# Fitting a minibinder to a Myxococcota lipoprotein

The target is a lipoprotein from Myxococcota, or possibly one domain of it. Its site is built largely from strands and their neighbouring loops, with nonpolar side chains among charged ones.

Target sequence: MKRALLFAAVLAGCGDDAPTTIDAAPAADGNMIDAAPPRELISETRNLAVGELAEGIMTGGPDDLALIHLEAPVSEMDWNIHGHPDGTTVVVYEELNKMTVDYPYTPSAQGDWFLLVRNSGPTNMAVKIQVGLYGNMQWQWQE

Starting binder, 63 residues: KKELTPEETEKQLKDRIENIKKTVEKYKKKAKLSKENPYIYELLKKFYRNAKKELKELLKSLQ

Co-folded model of the target and the binder:
Amino acid sequence: MKRALLFAAVLAGCGDDAPTTIDAAPAADGNMIDAAPPRELISETRNLAVGELAEGIMTGGPDDLALIHLEAPVSEMDWNIHGHPDGTTVVVYEELNKMTVDYPYTPSAQGDWFLLVRNSGPTNMAVKIQVGLYGNMQWQWQE
Amino acid sequence: KKELTPEETEKQLKDRIENIKKTVEKYKKKAKLSKENPYIYELLKKFYRNAKKELKELLKSLQ
Repeated sequence: MKRALLFAAVLAGCGDDAPTTIDAAPAADGNMIDAAPPRELISETRNLAVGELAEGIMTGGPDDLALIHLEAPVSEMDWNIHGHPDGTTVVVYEELNKMTVDYPYTPSAQGDWFLLVRNSGPTNMAVKIQVGLYGNMQWQWQE
Repeated sequence: KKELTPEETEKQLKDRIENIKKTVEKYKKKAKLSKENPYIYELLKKFYRNAKKELKELLKSLQ
């Protein structure tokens, strides 16, 4: 079976093999949370219509960490982290056309930093949004 | 939908690898300062290895 499909389902690809090489020591590589449990785990599945987005606020600073795991059924998910340090939007980091994301985020300064996930494809799709919070990072969904 | 060229997709993945590397190095330094940071450091190294593996697979698919 093609490993790419299992890569797209990163949550299911975790934790079954003995260590071998640096690149092939994947015991918990499919799940960002299982080796270092977070202080709080945000985990929701959102049904996104075409062009619809989900957004959450990560309130934290340089000593905090969010381990972001996103999963879509096809490579048609866009996501970014942005903030409004002076009232204007500043994109911290962005990726387009993703099926699976594992991204560790530490803010450069204390503040509100927004995780945005958007369905950029032609059909409705369900996306899984998981965020592991470490340090004093706080989370709030933006309705 | 904005479609990325293969070159843009490669750049996006290389950018992710670089950002993860910076975070790994931050937590490598913090691991020497507290017991909880070694667990985070090890997990971040796995994220780094997975991103590099994804890049290898992307580059192979472009040949």

The binder's opening loop lies by target Leu96 and Asn97, its first helix crosses target Tyr93, Glu95 and Tyr103, and its second covers target Leu67, Pro104 and Tyr134. Residues belong to the binder unless called the target's.

Structures and outcomes are computed, not measured: each effect reflects how a predictive model rates the interface. Every mutant is compared with the parent sequence, the best design so far.

## 1. Gln12 and Arg49

Do Gln12→His and Arg49→Asn impair binding? Yes, predicted binding is severely impaired. First-helix Gln12 had rested against target Glu95, while second-helix Arg49 had no lasting partner. The mutant cannot be placed reliably, so its contacts offer no explanation.

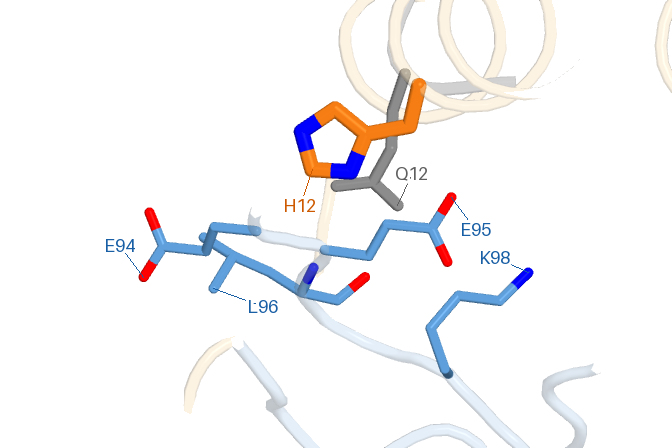
Gln12→His overlaid on the parent pose near target Glu95, with the old side chain gray, the new orange and target residues blue. These views use one predicted model apiece and draw its polar contacts as dashes; a bond that most other predictions lack is treated as absent in the text.

## 2. Lys1 and Tyr39

The verdict on Lys1→Met with Tyr39→Met? Beneficial, by prediction, and both carry forward. Met1 gives up lysine's salt bridge to target Glu76 but stays against target Ser120. In the second helix, Met39 meets target Ala36, which tyrosine only grazed. That nonpolar pairing may help, although the binder also shifts and neither change is isolated.

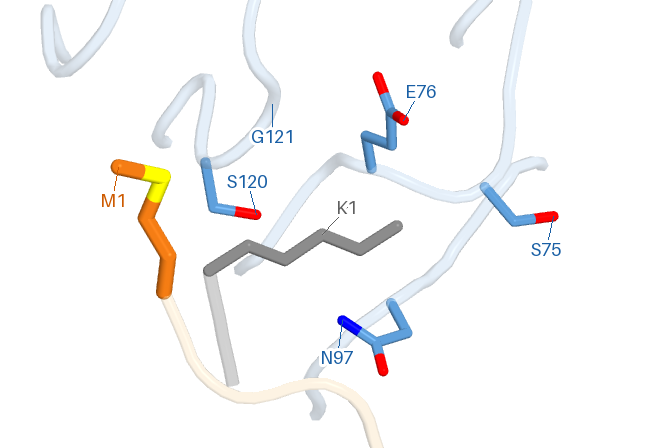
Lys1→Met beside target Glu76, Asn97 and Ser120.

## 3. Asn37 and Met39

Would you expect Asn37→Asp with Met39→Tyr to make a better or worse binder? Much worse, as modelled. Tyr39 lies against target Ala35 and Ala36, while position 37 remains without a steady partner. The binder moves, breaking Lys30's salt bridge to target Asp63 and Leu4's backbone hydrogen bond to target Asn97, which may explain the drop.

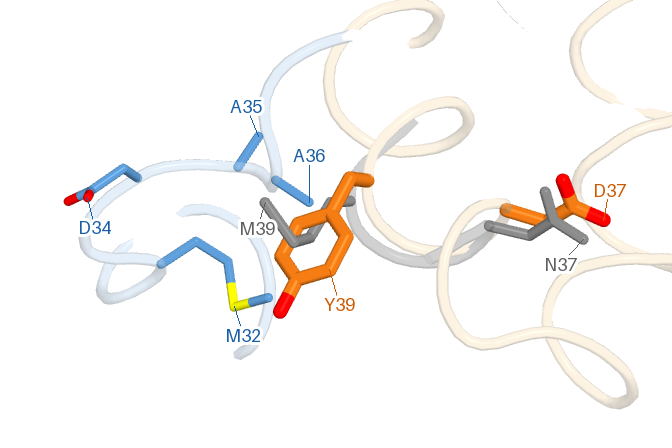
Met39→Tyr and Asn37→Asp near target Ala35 and Ala36, with the parent overlaid on the new pose.

## 4. Glu3 and Lys26

Is binding harmed by Glu3→Met and Lys26→Phe? Yes, the computed loss is large, and no dependable pose emerges. First-helix Lys26 had donated a hydrogen bond to the backbone of target Pro62, which phenylalanine's ring cannot do. Glu3 only brushed target Asn97, but its replacement may also matter.

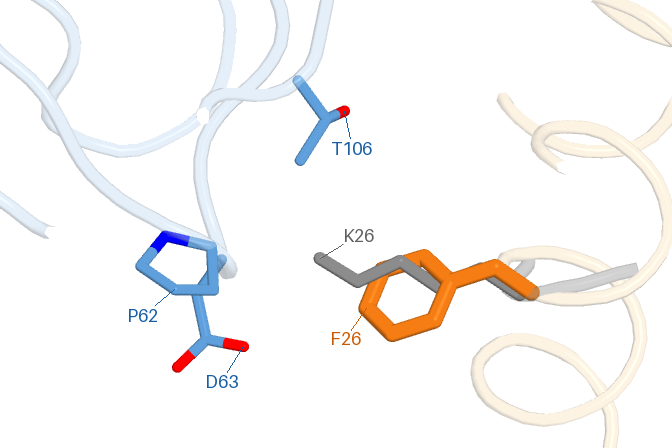
Lys26→Phe overlaid on the parent pose near target Pro62 and Thr106.

## 5. Arg16, Pro38 and Met39

Your verdict on Arg16→Lys, Pro38→Ala and Met39→Tyr? Strongly beneficial in the prediction; all three are kept. First-helix Lys16 preserves the salt bridge to target Glu95 and leans on target Tyr93 and Tyr103. Tyr39 covers target Ala35 and Ala36, and Ala38 makes no stable contact. Tyr39 also appeared in mutant 3, so that loss probably depended on Asp37.

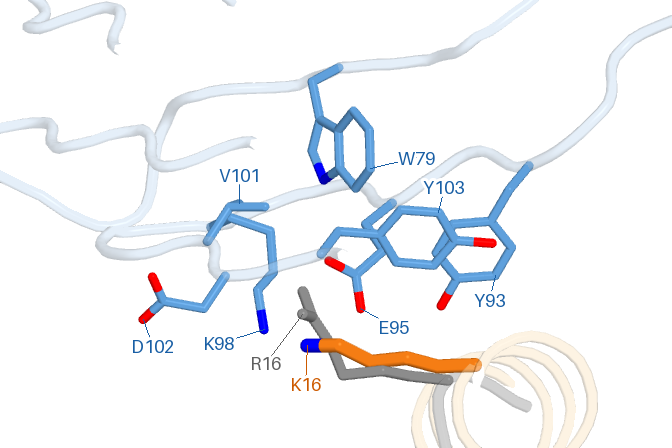
Arg16→Lys among target Tyr93, Glu95 and Tyr103.

## 6. Asp15, Lys30 and Leu44

Better or worse with Asp15→Gly, Lys30→Gln and Leu44→Asn? Far worse, by prediction, with an uncertain pose. Asp15 and Lys30 were marginal contacts, but second-helix Leu44 sat against target Pro104. A polar amide probably suits that nonpolar ring poorly, and glycine may loosen the first helix.

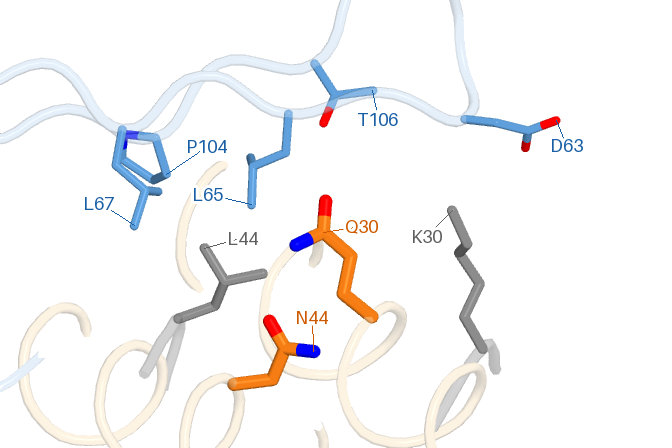
Lys30→Gln and Leu44→Asn overlaid on the parent pose near target Asp63 and Pro104.

## 7. Tyr27 and Phe47

Do Tyr27→Phe and Phe47→Tyr impair binding? No, predicted binding improves, and both stay. Losing its hydroxyl, first-helix residue 27 eases away from target Leu65; gaining one, second-helix residue 47 still covers target Leu67 and Pro104. The benefit may be indirect, since Lys30 gains a hydrogen bond to target Pro62's backbone, though Lys16 loses its salt bridge.

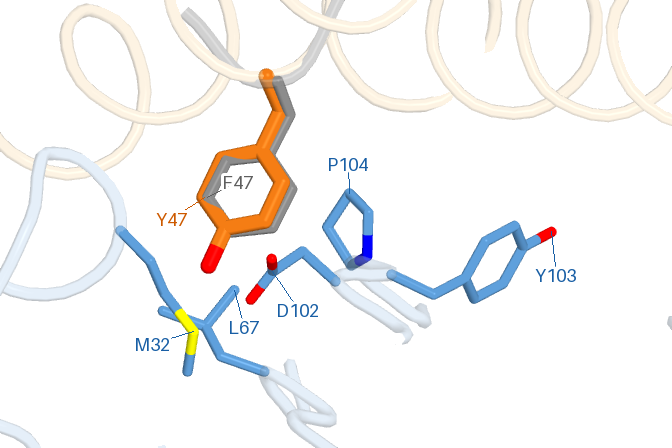
Phe47→Tyr against target Leu67, Asp102 and Pro104.

## 8. Glu3 and Ile20

How should we judge Glu3→Asp with Ile20→Tyr? Highly detrimental, as computed. Position 3 still skims target Asn97. Where first-helix Ile20 touched target Pro104, tyrosine also reaches target Tyr103 and hydrogen-bonds to target Asp102's backbone. Its bulk may displace the binder, whose Leu4 and Lys16 lose backbone hydrogen bonds.

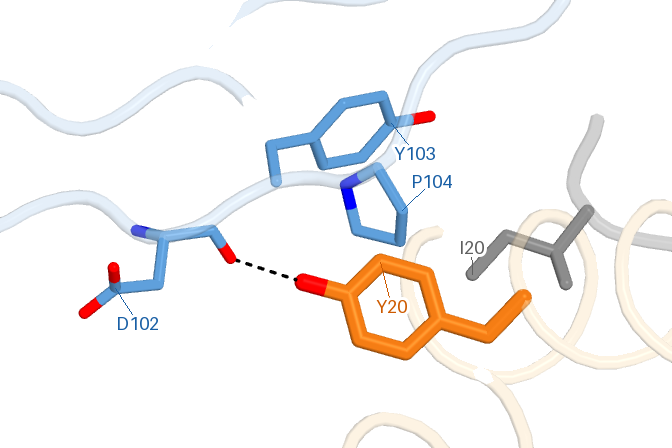
Ile20→Tyr beside target Asp102, Tyr103 and Pro104.

## 9. Lys16 and Tyr47

Can you tell whether Lys16→Arg with Tyr47→Val gives a better or worse binder? A better one, by prediction, and the new parent sequence. Arg16 restores the salt bridge to target Glu95 and reaches target Val101. Val47 leaves target Leu67 and Asp102 for target Met32, keeping target Pro104. Its smaller size may let Leu43 settle against target Ala36 and Tyr134.

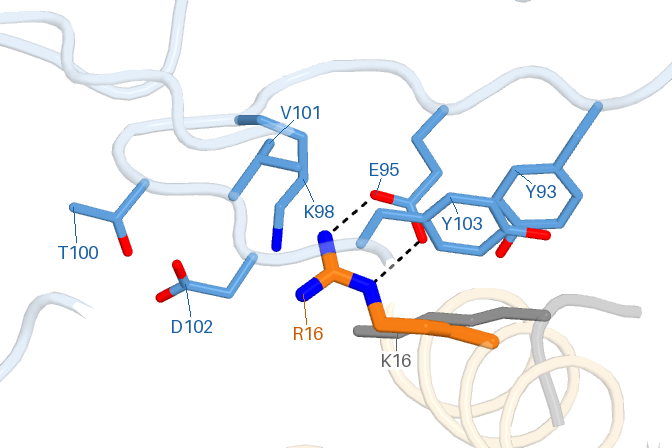
Lys16→Arg near target Glu95, Val101 and Tyr103.

## 10. Glu3 and Gln12

Does binding suffer from Glu3→Gln and Gln12→Arg? Yes, greatly, in the model. Position 3 remains peripheral. Gln12 had touched target Glu95 and hydrogen-bonded to target Leu96's backbone; Arg12 instead makes a backbone hydrogen bond to target Tyr93. The binder shifts and Leu4 loses its hold, suggesting that fit here matters more than complementary charge.

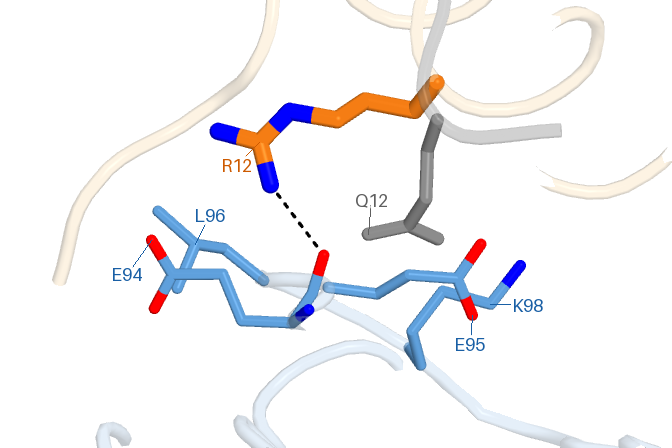
Gln12→Arg near target Glu95 and Leu96.

## 11. Glu3, Arg16 and Lys46

The verdict on Glu3→Lys, Arg16→Val and Lys46→Asp? Detrimental to predicted binding. Positions 3 and 46 hardly reach the target in either form. Val16 keeps the backbone hydrogen bond to target Tyr93 but has no charge to pair with target Glu95, a plausible source of the loss.

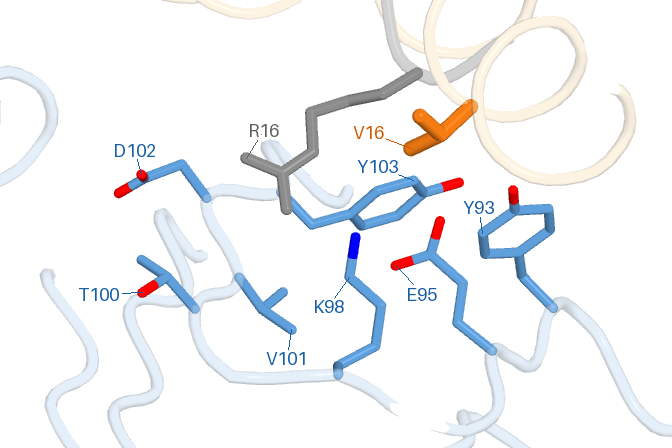
Arg16→Val among target Tyr93, Glu95 and Tyr103.

## 12. Lys26 and Leu43

Will Lys26→Glu with Leu43→Asn bind better or worse? Worse, the model says. Position 26 loses only faint contacts. Leu43 had nestled among target Ala36, Leu67 and Tyr134, whereas Asn43 meets only target Ala35 in a shifted pose. This hydrophobic patch probably needs a nonpolar partner.

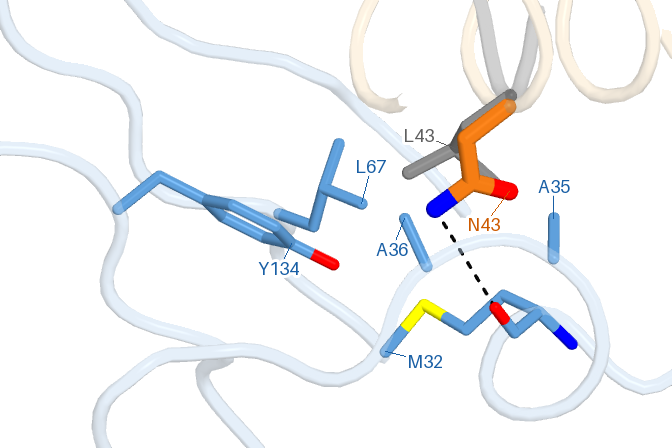
Leu43→Asn near target Ala35, Leu67 and Tyr134, with the parent overlaid on the new pose.

## 13. Leu4 and Leu43

Do Leu4→Phe and Leu43→Ile impair binding? Yes, predicted binding weakens. Ile43 retains leucine's partners, and Phe4 still touches target Leu96, but the backbone hydrogen bond to target Asn97 disappears. Both changes preserve hydrophobicity, so shape may matter at either position.

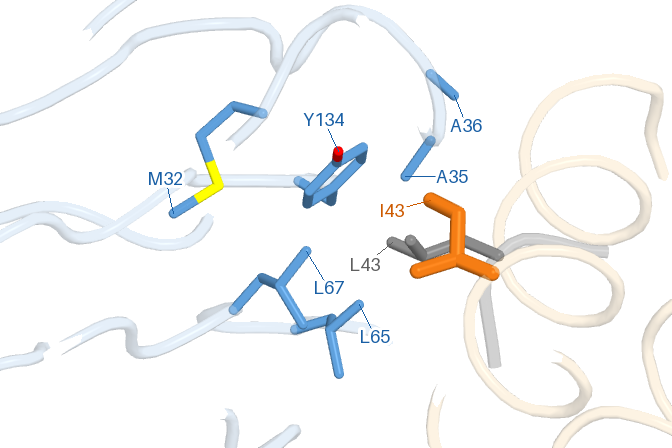
Leu43→Ile among target Ala36, Leu67 and Tyr134.

## 14. Leu4 and Lys26

What is your call on Leu4→Arg with Lys26→Leu? Detrimental, as modelled. Arg4 lies along target Leu96 and Asn97, and Leu26 draws closer to target Thr106. However, positions 2 and 4 both lose backbone hydrogen bonds to target Asn97, which the added packing apparently cannot replace.

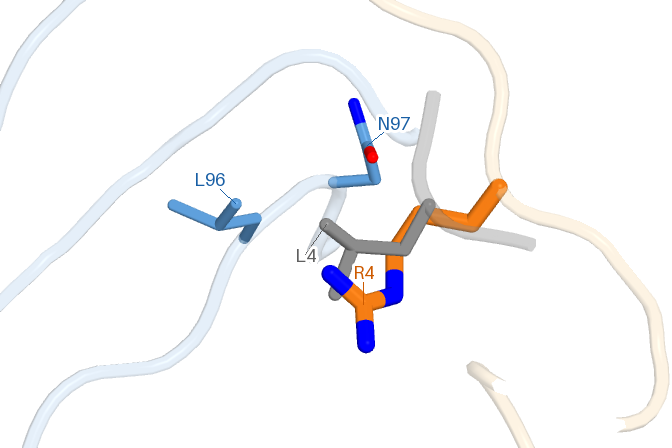
Leu4→Arg beside target Leu96 and Asn97.

## 15. Leu4, Gln12 and Leu44

A better or worse binder from Leu4→Val, Gln12→Met and Leu44→Ile? Much worse, by prediction. Val4 loses the backbone hydrogen bond to target Asn97, Met12 lacks the amide that bonded to target Leu96, and Ile44 keeps target Pro104 but releases target Leu65. These losses may add up as the binder shifts.

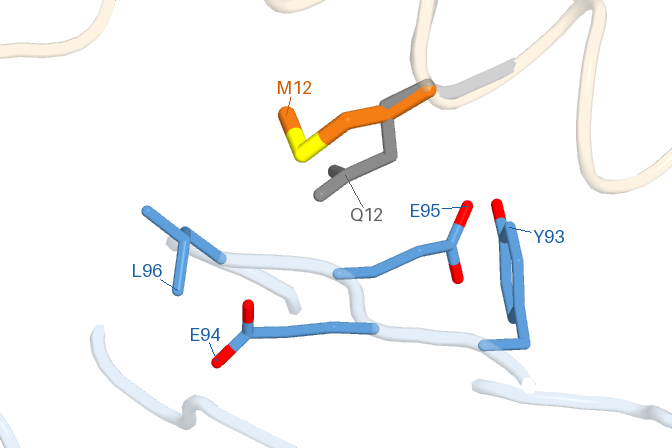
Gln12→Met near target Glu95 and Leu96, with the parent overlaid on the new pose.

## 16. Gln12, Lys30 and Glu36

Is binding weakened by Gln12→Ala, Lys30→Gln and Glu36→Arg? Yes, sharply, as computed. Ala12 drops glutamine's contacts, and Gln30 forfeits both the salt bridge to target Asp63 and the hydrogen bond to target Pro62. Second-helix Arg36 bonds to target Pro37's backbone instead of target Gly135's, seemingly too little compensation.

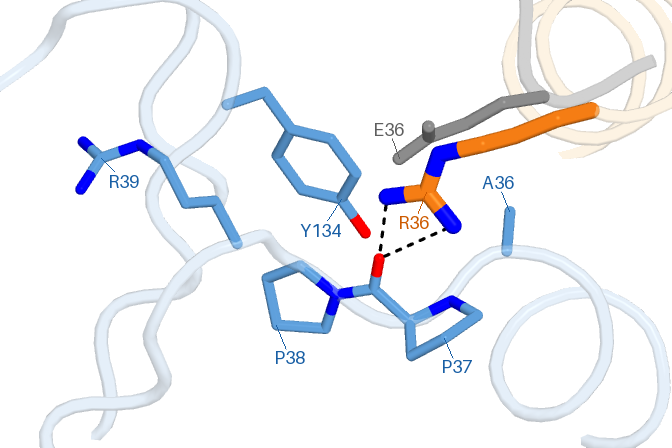
Glu36→Arg near target Ala36 and Pro37, with the parent overlaid on the new pose.

## 17. Asp15 and Ile20

And the verdict on Asp15→Thr with Ile20→Tyr? Very detrimental in the prediction, leaving no trustworthy pose. Asp15 only grazed target Tyr93, while Ile20 rested on target Pro104. Together with mutant 8, this casts suspicion on tyrosine's bulk, though neither mutant tests it alone.

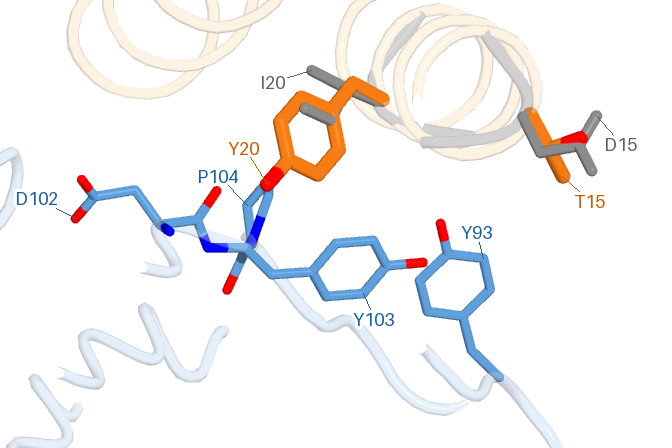
Ile20→Tyr and Asp15→Thr overlaid on the parent pose near target Tyr93 and Pro104.

## 18. Glu36 and Lys46

Would you rate Glu36→Phe with Lys46→Glu better or worse? Worse, as predicted. Phe36 rests on target Tyr134 and Gly135 but loses the hydrogen bond to the latter, and Glu46 gives up light contact with target Met32 and Ala35. The binder shifts, costing Lys30 and Tyr39 hydrogen bonds that may outweigh the new packing.

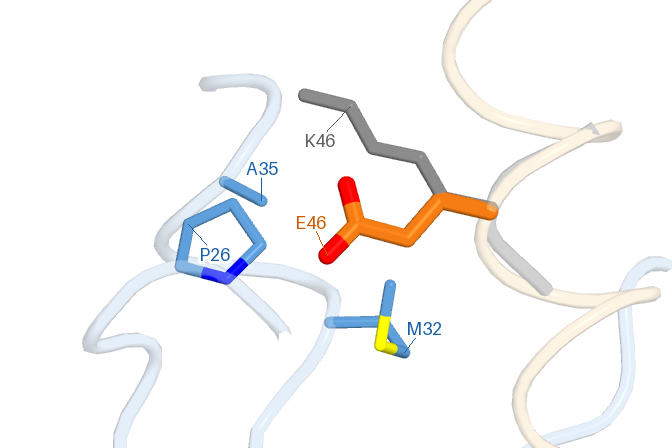
Lys46→Glu near target Met32 and Ala35, with the parent overlaid on the new pose.

## What does this target want?

The best design is mutant 9, predicted to bind far better than the start, with a confidently modelled interface. Its net changes are Lys1→Met, Tyr27→Phe, Pro38→Ala and Phe47→Val.

Final sequence: MKELTPEETEKQLKDRIENIKKTVEKFKKKAKLSKENAYIYELLKKVYRNAKKELKELLKSLQ

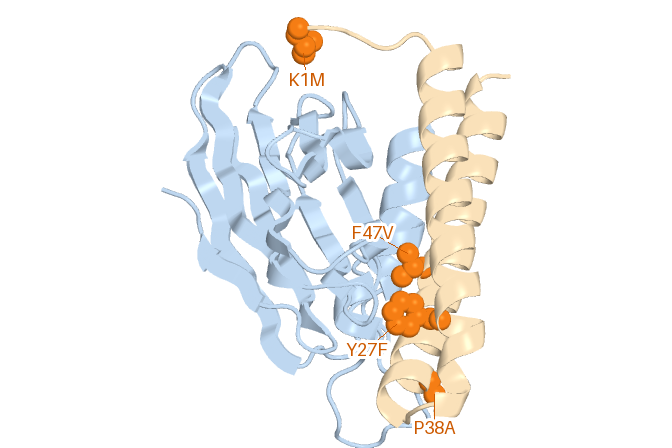
The final complex, with the target pale blue, the binder pale orange and side chains that differ from the start as orange spheres.

Because changes came in groups, preferences at single positions are inferences. The predictions favor a compact aliphatic centre: Ile20, Leu44 and Val47 around target Pro104, and Leu43 against target Ala36, Leu67 and Tyr134.

Around it, they favor Leu4 holding the opening loop against target Leu96 and Asn97, Gln12's amide at target Leu96's backbone, and a long positive side chain at position 16 facing target Glu95. Further along, Lys30 pairs with target Asp63, while Glu36 and Tyr39 hydrogen-bond to the backbone at target Gly135 and Pro37 respectively.

They disfavor tyrosine at binder position 20, asparagine at 43 or 44, replacing Leu4 or Gln12, and extra packing gained at the expense of the surrounding hydrogen bonds.